# Reshaping a minibinder for a Luteibacter protein

Our target is a DUF6984 domain-containing protein from Luteibacter.

Target sequence: MRTLTAEERSLLLYLMRKAGLQRPTDTWLDERRVEDLRGDGVRSGFVLNKHADRDFDNLVSDVDFTDVDGIHVLASLFVDRNNNPYEVEIWKVDDTPLLVLPVFPNP

Starting binder: SLEGARRLRRLVEDFKRRAREALEANDFDLVAVLIRDAHLDVLRAEGAARRRGDKEEEREVGRIGAEFKRFAADIHARSLERKARLAQ

Here is the predicted structure of the unmutated complex.
Amino acid sequence: MRTLTAEERSLLLYLMRKAGLQRPTDTWLDERRVEDLRGDGVRSGFVLNKHADRDFDNLVSDVDFTDVDGIHVLASLFVDRNNNPYEVEIWKVDDTPLLVLPVFPNP
Amino acid sequence: SLEGARRLRRLVEDFKRRAREALEANDFDLVAVLIRDAHLDVLRAEGAARRRGDKEEEREVGRIGAEFKRFAADIHARSLERKARLAQ
């Protein structure tokens, strides 16, 4: 259980804006407690609400980028029925650990 | 019912065909787009199977998803290798 890193915050805000969702307050973002999605120390995403009903029809936006080793990476945002984010999945295509999560532009 | 898994199988086989064609054409941007689109198809199929509560479907969709990821890793690696070779 931890808070968002700056990079994770920027990714979450970018994905929410791309989905047309209202930007959360800085206080809300500062107070978010998250867990690593896989729990093995590999950057595979983070969980904002582990009690959410995981309905994958709630995938609302995605972004791709290239890690510093040239490998393609995909990030996807999932929201609950009230449009509250509950998970960001990060998939590096070769399944190796993500080396650098970039700072995404603006919220 | 395994209808969702059969649909995903068709989508993944179509992705494989298109990705091979894109690689043969040196269209590396298209390879990346195809990987992304197929990944979204896998994620949606996983969610649909979970929503239906069908454990057999969940297992089969999971198997297809794992196959997809192995193919995607391979085709992506080949895309990078060819791109580097052409840049020389």

Every structure and change in binding we discuss is a computer prediction, not a measurement.

## Design 1

Here we examine L to Y at position 40, on the binder's second helix, where leucine rests against target L59 and D62. Predicted binding is diminished by it. Tyrosine adds a hydrogen bond to D62, but binder R36 loses its salt bridge there and binder L43 leaves L59. Perhaps the ring displaces its neighbours.

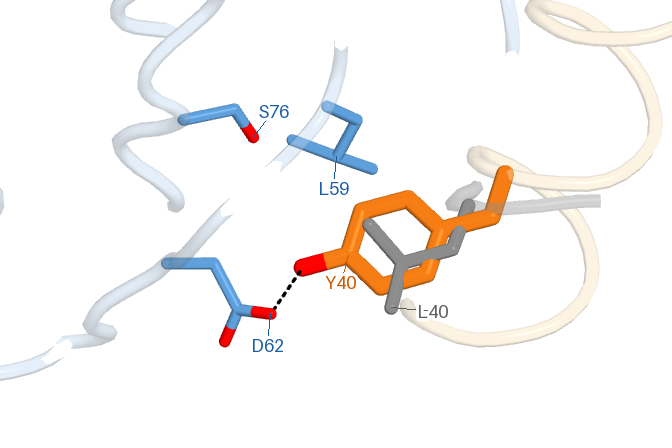
L (gray) to Y (orange) at position 40, with target L59, D62 and S76 in blue. Here and below, any dashes link polar atoms that lie close in one sampled model; the discussion ignores those that don't recur across predictions.

## Design 2

Next comes H to R at position 76, on the third helix. Histidine touches target I71, H72 and V93 and hydrogen-bonds to the H72 backbone. The modelled interface is plausibly far less stable afterwards. No reliable bound arrangement emerges, so we can only suspect that the compact ring and its bond matter.

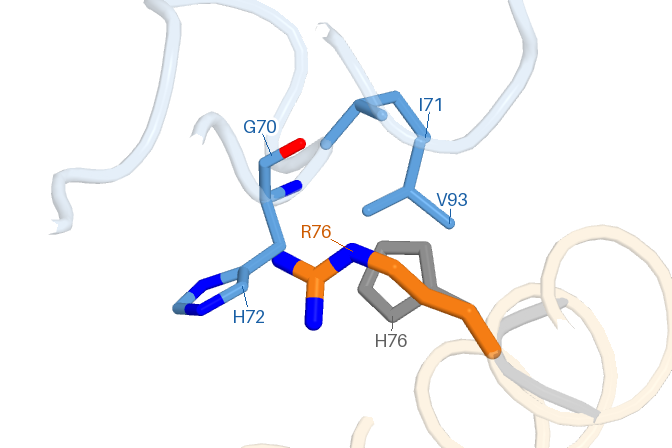
H to R at position 76, overlaid on the parent's pose, with target G70, I71, H72 and V93.

## Design 3

Binder A72 lies against target W91. With A to S at position 72, the binder is predicted to hold the target about as firmly. Serine, similarly small, keeps that contact, although binder R36 loses its salt bridge. We stay with alanine.

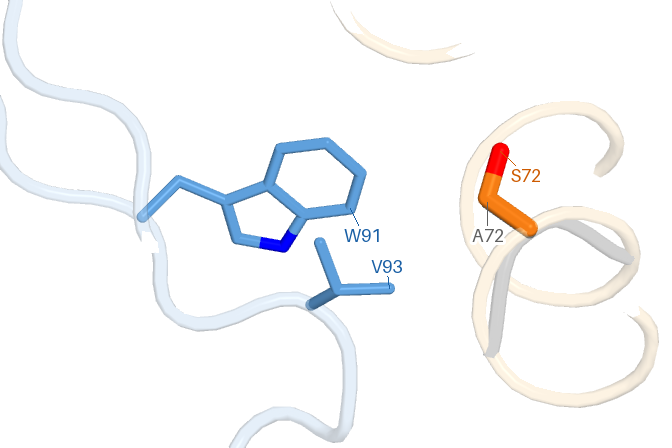
A to S at position 72, beside target W91 and V93.

## Design 4

Now we pair E to F at position 46 with F to V at position 68. The glutamate has no consistent partner, while binder F68 meets target W91. Under this variant, interaction is expected to be disfavoured. Neither replacement engages the target steadily. Lost aromatic packing is a likely cause, but we cannot separate the mutations.

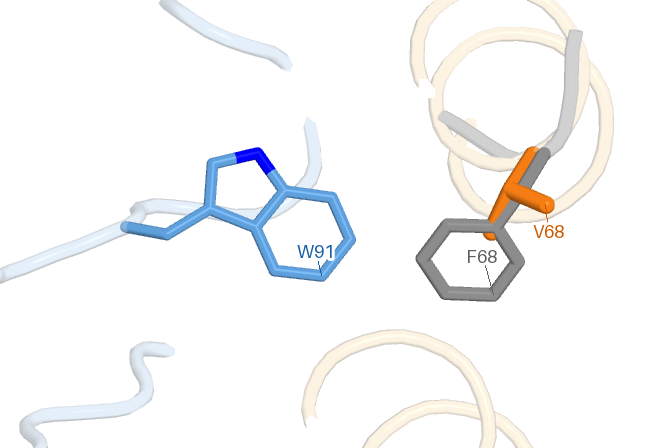
F to V at position 68, with target W91.

## Design 5

Here we examine L to F at position 80, where leucine grazes target G70 and I71. Computed binding is greatly diminished. Phenylalanine settles against G70, and the contacts do not explain so large a loss.

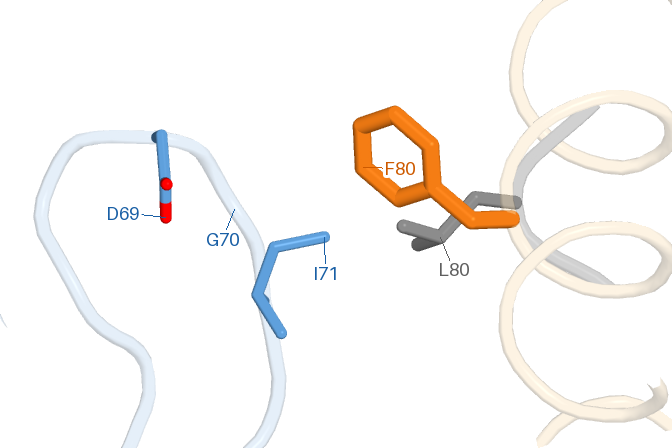
L to F at position 80, near target D69, G70 and I71.

## Design 6

Take R to E at position 36 with A to V at position 72. Arginine bridges to target D62 and touches L74; alanine meets target W91. The predicted interface is plausibly much less stable, and no dependable placement emerges. Glutamate might repel D62, or valine might crowd W91.

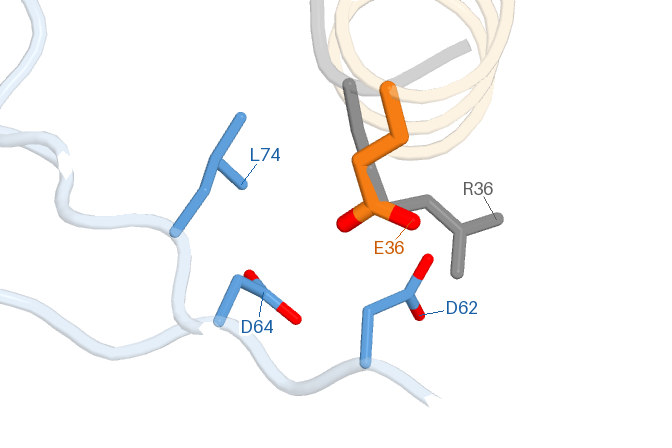
R to E at position 36, with target D62, D64 and L74.

## Design 7

Binder G47, on the second helix, makes no lasting target contact. With G to R at position 47, the binder is predicted to hold the target more firmly.

Arginine forms salt bridges with target D57 and E87, hydrogen-bonds to Y86 and lies against F78. Reaching both acids apparently outweighs approaching the target's positive R54. This becomes the parent sequence, the one we build on and compare against.

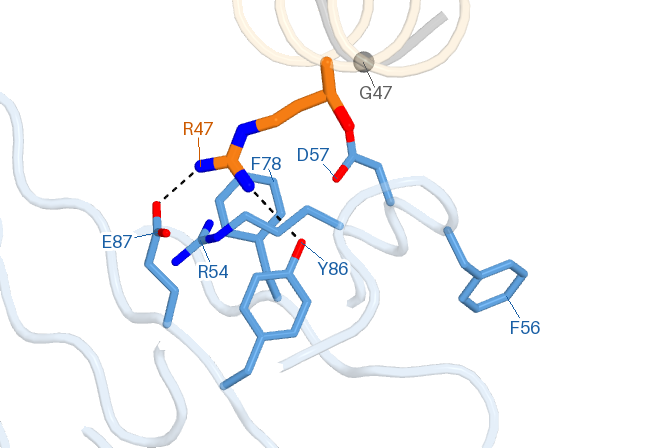
G to R at position 47, among target R54, D57, F78, Y86 and E87.

## Design 8

We combine R to Y at position 47, replacing that bridging arginine, with K to F at position 69, where lysine touches target W91. Under this variant, modelled interaction is disfavoured. Phenylalanine keeps the W91 contact, while tyrosine turns to target R54, D55 and F56. Losing both of arginine's salt bridges may contribute.

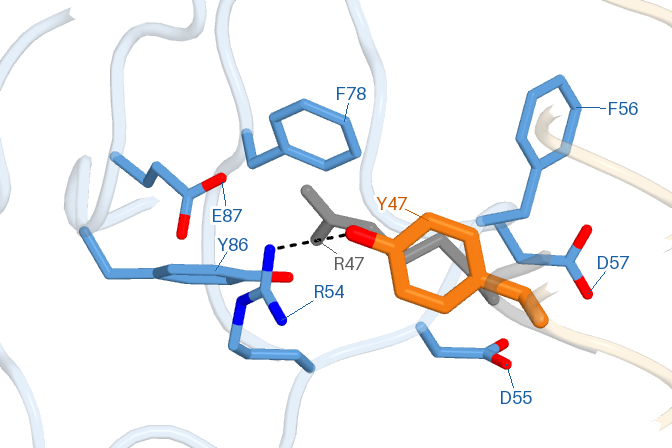
R to Y at position 47, with target R54, D55, F56, D57 and E87.

## Design 9

Here we examine A to L at position 32, on the second helix, where alanine only brushes target H72. Predicted binding is enhanced by it. Leucine sits against the histidine, probably burying surface that a methyl group hardly reaches. It joins R47 in the parent sequence.

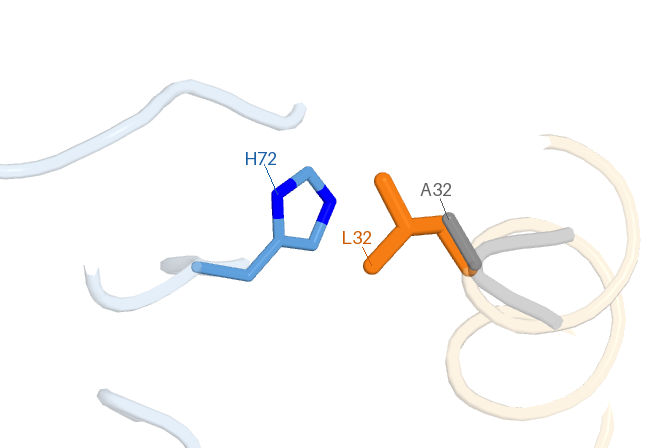
A to L at position 32, beside target H72.

## Design 10

Binder A73 skims target V93 and D94. After A to D at position 73, the computed interface is plausibly as stable as before. Aspartate contacts D94 without evident cost, perhaps because water screens the like charges. We keep the parent sequence.

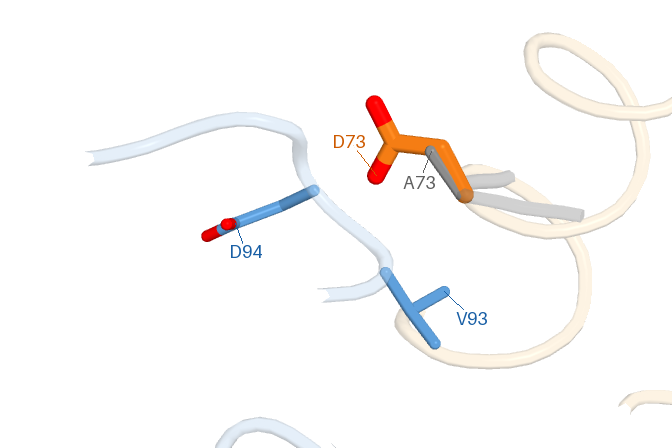
A to D at position 73, near target V93 and D94.

## Design 11

Binder L32 and I35 contact target H72 and W91, respectively. With L to V at position 32 and I to L at position 35, the binder is expected to hold less firmly. Valine still meets H72, but the new leucine only grazes target L74 and W91. Both swaps stay hydrophobic, which suggests that shape matters.

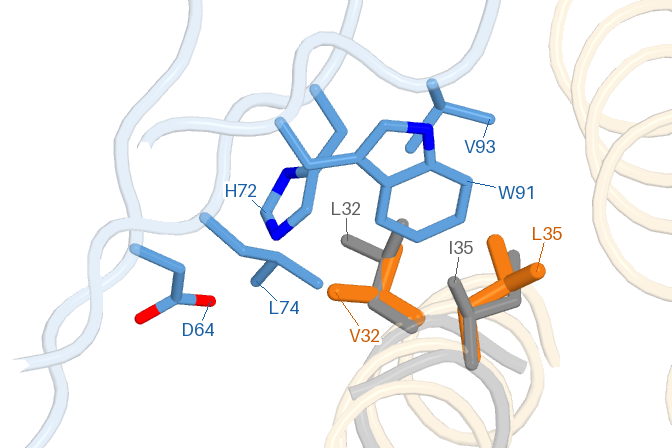
L to V at position 32 and I to L at position 35, with target H72, L74 and W91.

## Design 12

Consider K to E at position 69, where lysine touches target W91 and approaches the target's positive R38. Under this variant, predicted interaction is essentially unaffected. Glutamate keeps W91 and bridges to target R43 but nears target D95, so attraction and repulsion may cancel. Lysine stays.

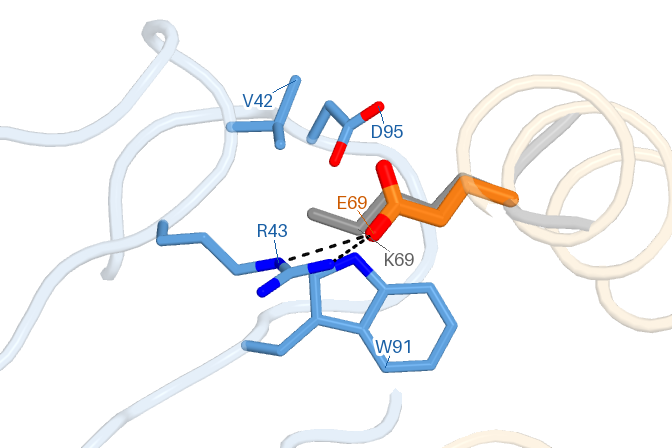
K to E at position 69, with target R43, W91 and D95.

## Design 13

Here we examine L to R at position 43, where leucine nestles against target L59 and F78. Computed binding is diminished. Arginine gains salt bridges to target E87 and E89, yet the hydrophobic contacts go, and binder L40, R47 and R51 also lose interactions. The new charge pairs apparently cannot repay that.

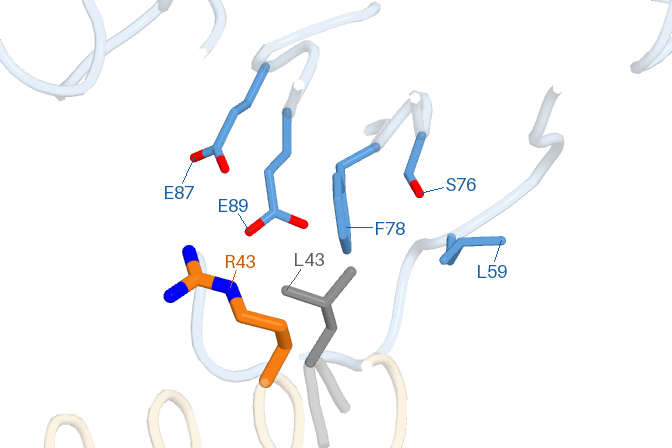
L to R at position 43, among target L59, F78, E87 and E89.

## Design 14

Now we pair H to N at position 39 with A to I at position 73. Histidine touches target L74 and W91 and hydrogen-bonds to E89; alanine skims target V93 and D94. The modelled interface is plausibly more stable afterwards.

Asparagine keeps the packing without the hydrogen bond, while isoleucine spreads across target W91, V93, D94 and D95. Elsewhere, binder R51 gains a salt bridge and R36 loses one. Isoleucine's reach is a tempting explanation, but neither mutation is tested alone. Both enter the parent sequence.

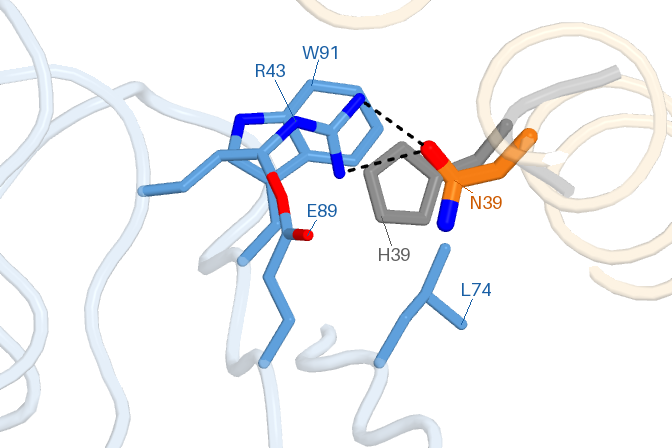
H to N at position 39, with target L74, E89 and W91.

## Design 15

Binder R47 bridges target D57 and E87, and binder I73 covers target W91 and the adjoining loop. With R to K at position 47 and I to L at position 73, the predicted hold is far less firm. Lysine loses the D57 bridge and the bond to target Y86; leucine retains only target D94. At either site, matching charge or size may not reproduce the geometry.

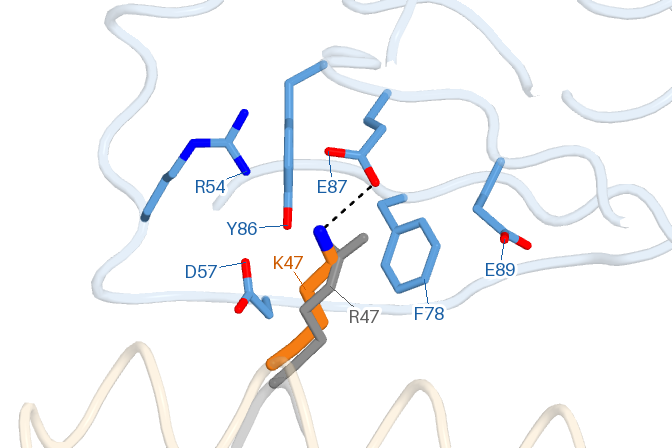
R to K at position 47, with target D57, F78, Y86 and E87.

## Design 16

We revisit L to Y at position 40, where leucine still meets target L59 and D62. Under this variant, expected interaction is about unchanged. Tyrosine now hydrogen-bonds to the L59 backbone, and binder R36 bridges to target D64. This parent has no R36 bridge to D62 to lose, which may explain the difference from design 1. Leucine stays.

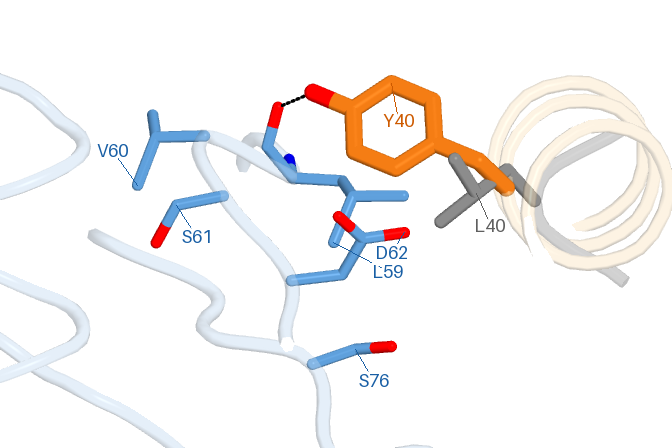
L to Y at position 40, beside target L59, S61 and D62.

## Design 17

Here we examine R to M at position 47 with H to W at position 76, replacing the partners of target D57 and E87 and of the target's H72 backbone. Predicted binding is sharply diminished. Methionine touches target F78 and Y86, and tryptophan only target V93. Packing probably cannot replace the lost polar bonds, though each mutation's share is unknown.

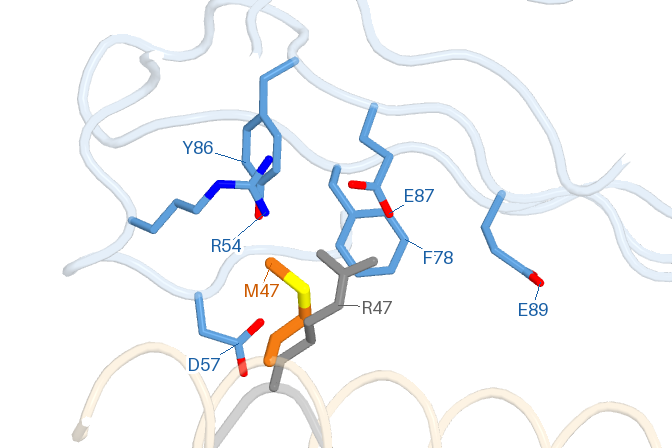
R to M at position 47, with target D57, F78, Y86 and E87.

## Design 18

Take L to M at position 32, against target H72, and L to S at position 43, against target L59 and F78. The computed interface is plausibly less stable afterwards. Methionine keeps H72, while serine scarcely reaches its neighbours. As in design 13, uncovering that hydrophobic patch may be costly.

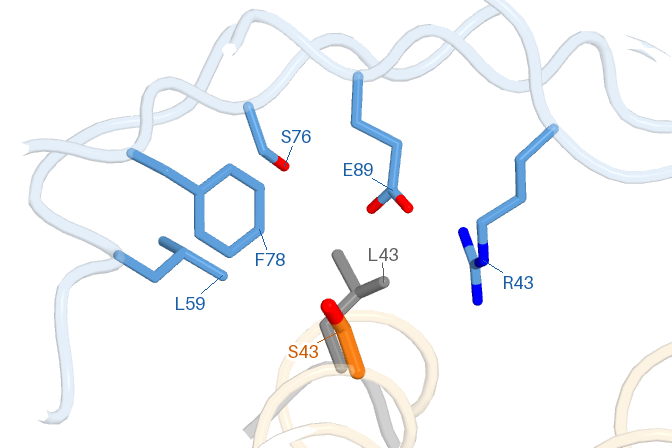
L to S at position 43, near target L59, F78 and E89.

## What the predictions favour

The best overall is design 14, predicted to bind far better than the start. It carries A to L at position 32, H to N at position 39, G to R at position 47 and A to I at position 73.

Final binder: SLEGARRLRRLVEDFKRRAREALEANDFDLVLVLIRDANLDVLRAERAARRRGDKEEEREVGRIGAEFKRFAIDIHARSLERKARLAQ

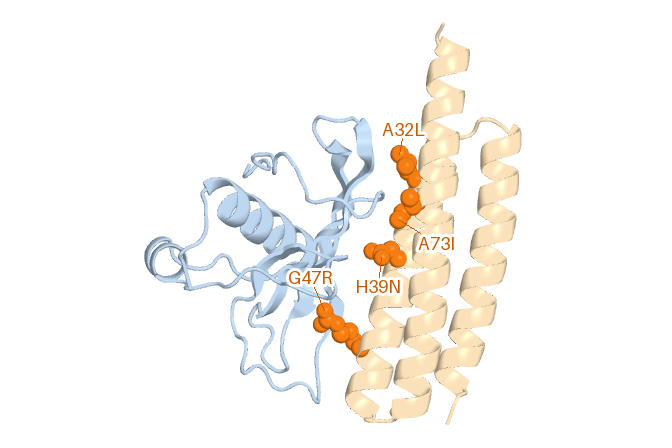
The final complex, with the target pale blue, the binder pale orange and the mutated side chains as orange spheres.

The predictions favour hydrophobic side chains along the target's strands: leucine at 32 for target H72, and leucines at 40 and 43 around target L59 and F78. They support keeping binder I35 and surrounding target W91 with binder F68, N39 and I73, the last two supported only as a pair. They also favour specific polar partners: arginine at 47 for target D57, E87 and Y86, and histidine at 76 for the target's H72 backbone.

Glutamate at 69 and serine at 72 are tolerated. The predictions warn against arginine at 43 or 76 and phenylalanine at 80, and, less certainly because the mutations came in pairs, against an acid at 36 or replacing binder R47.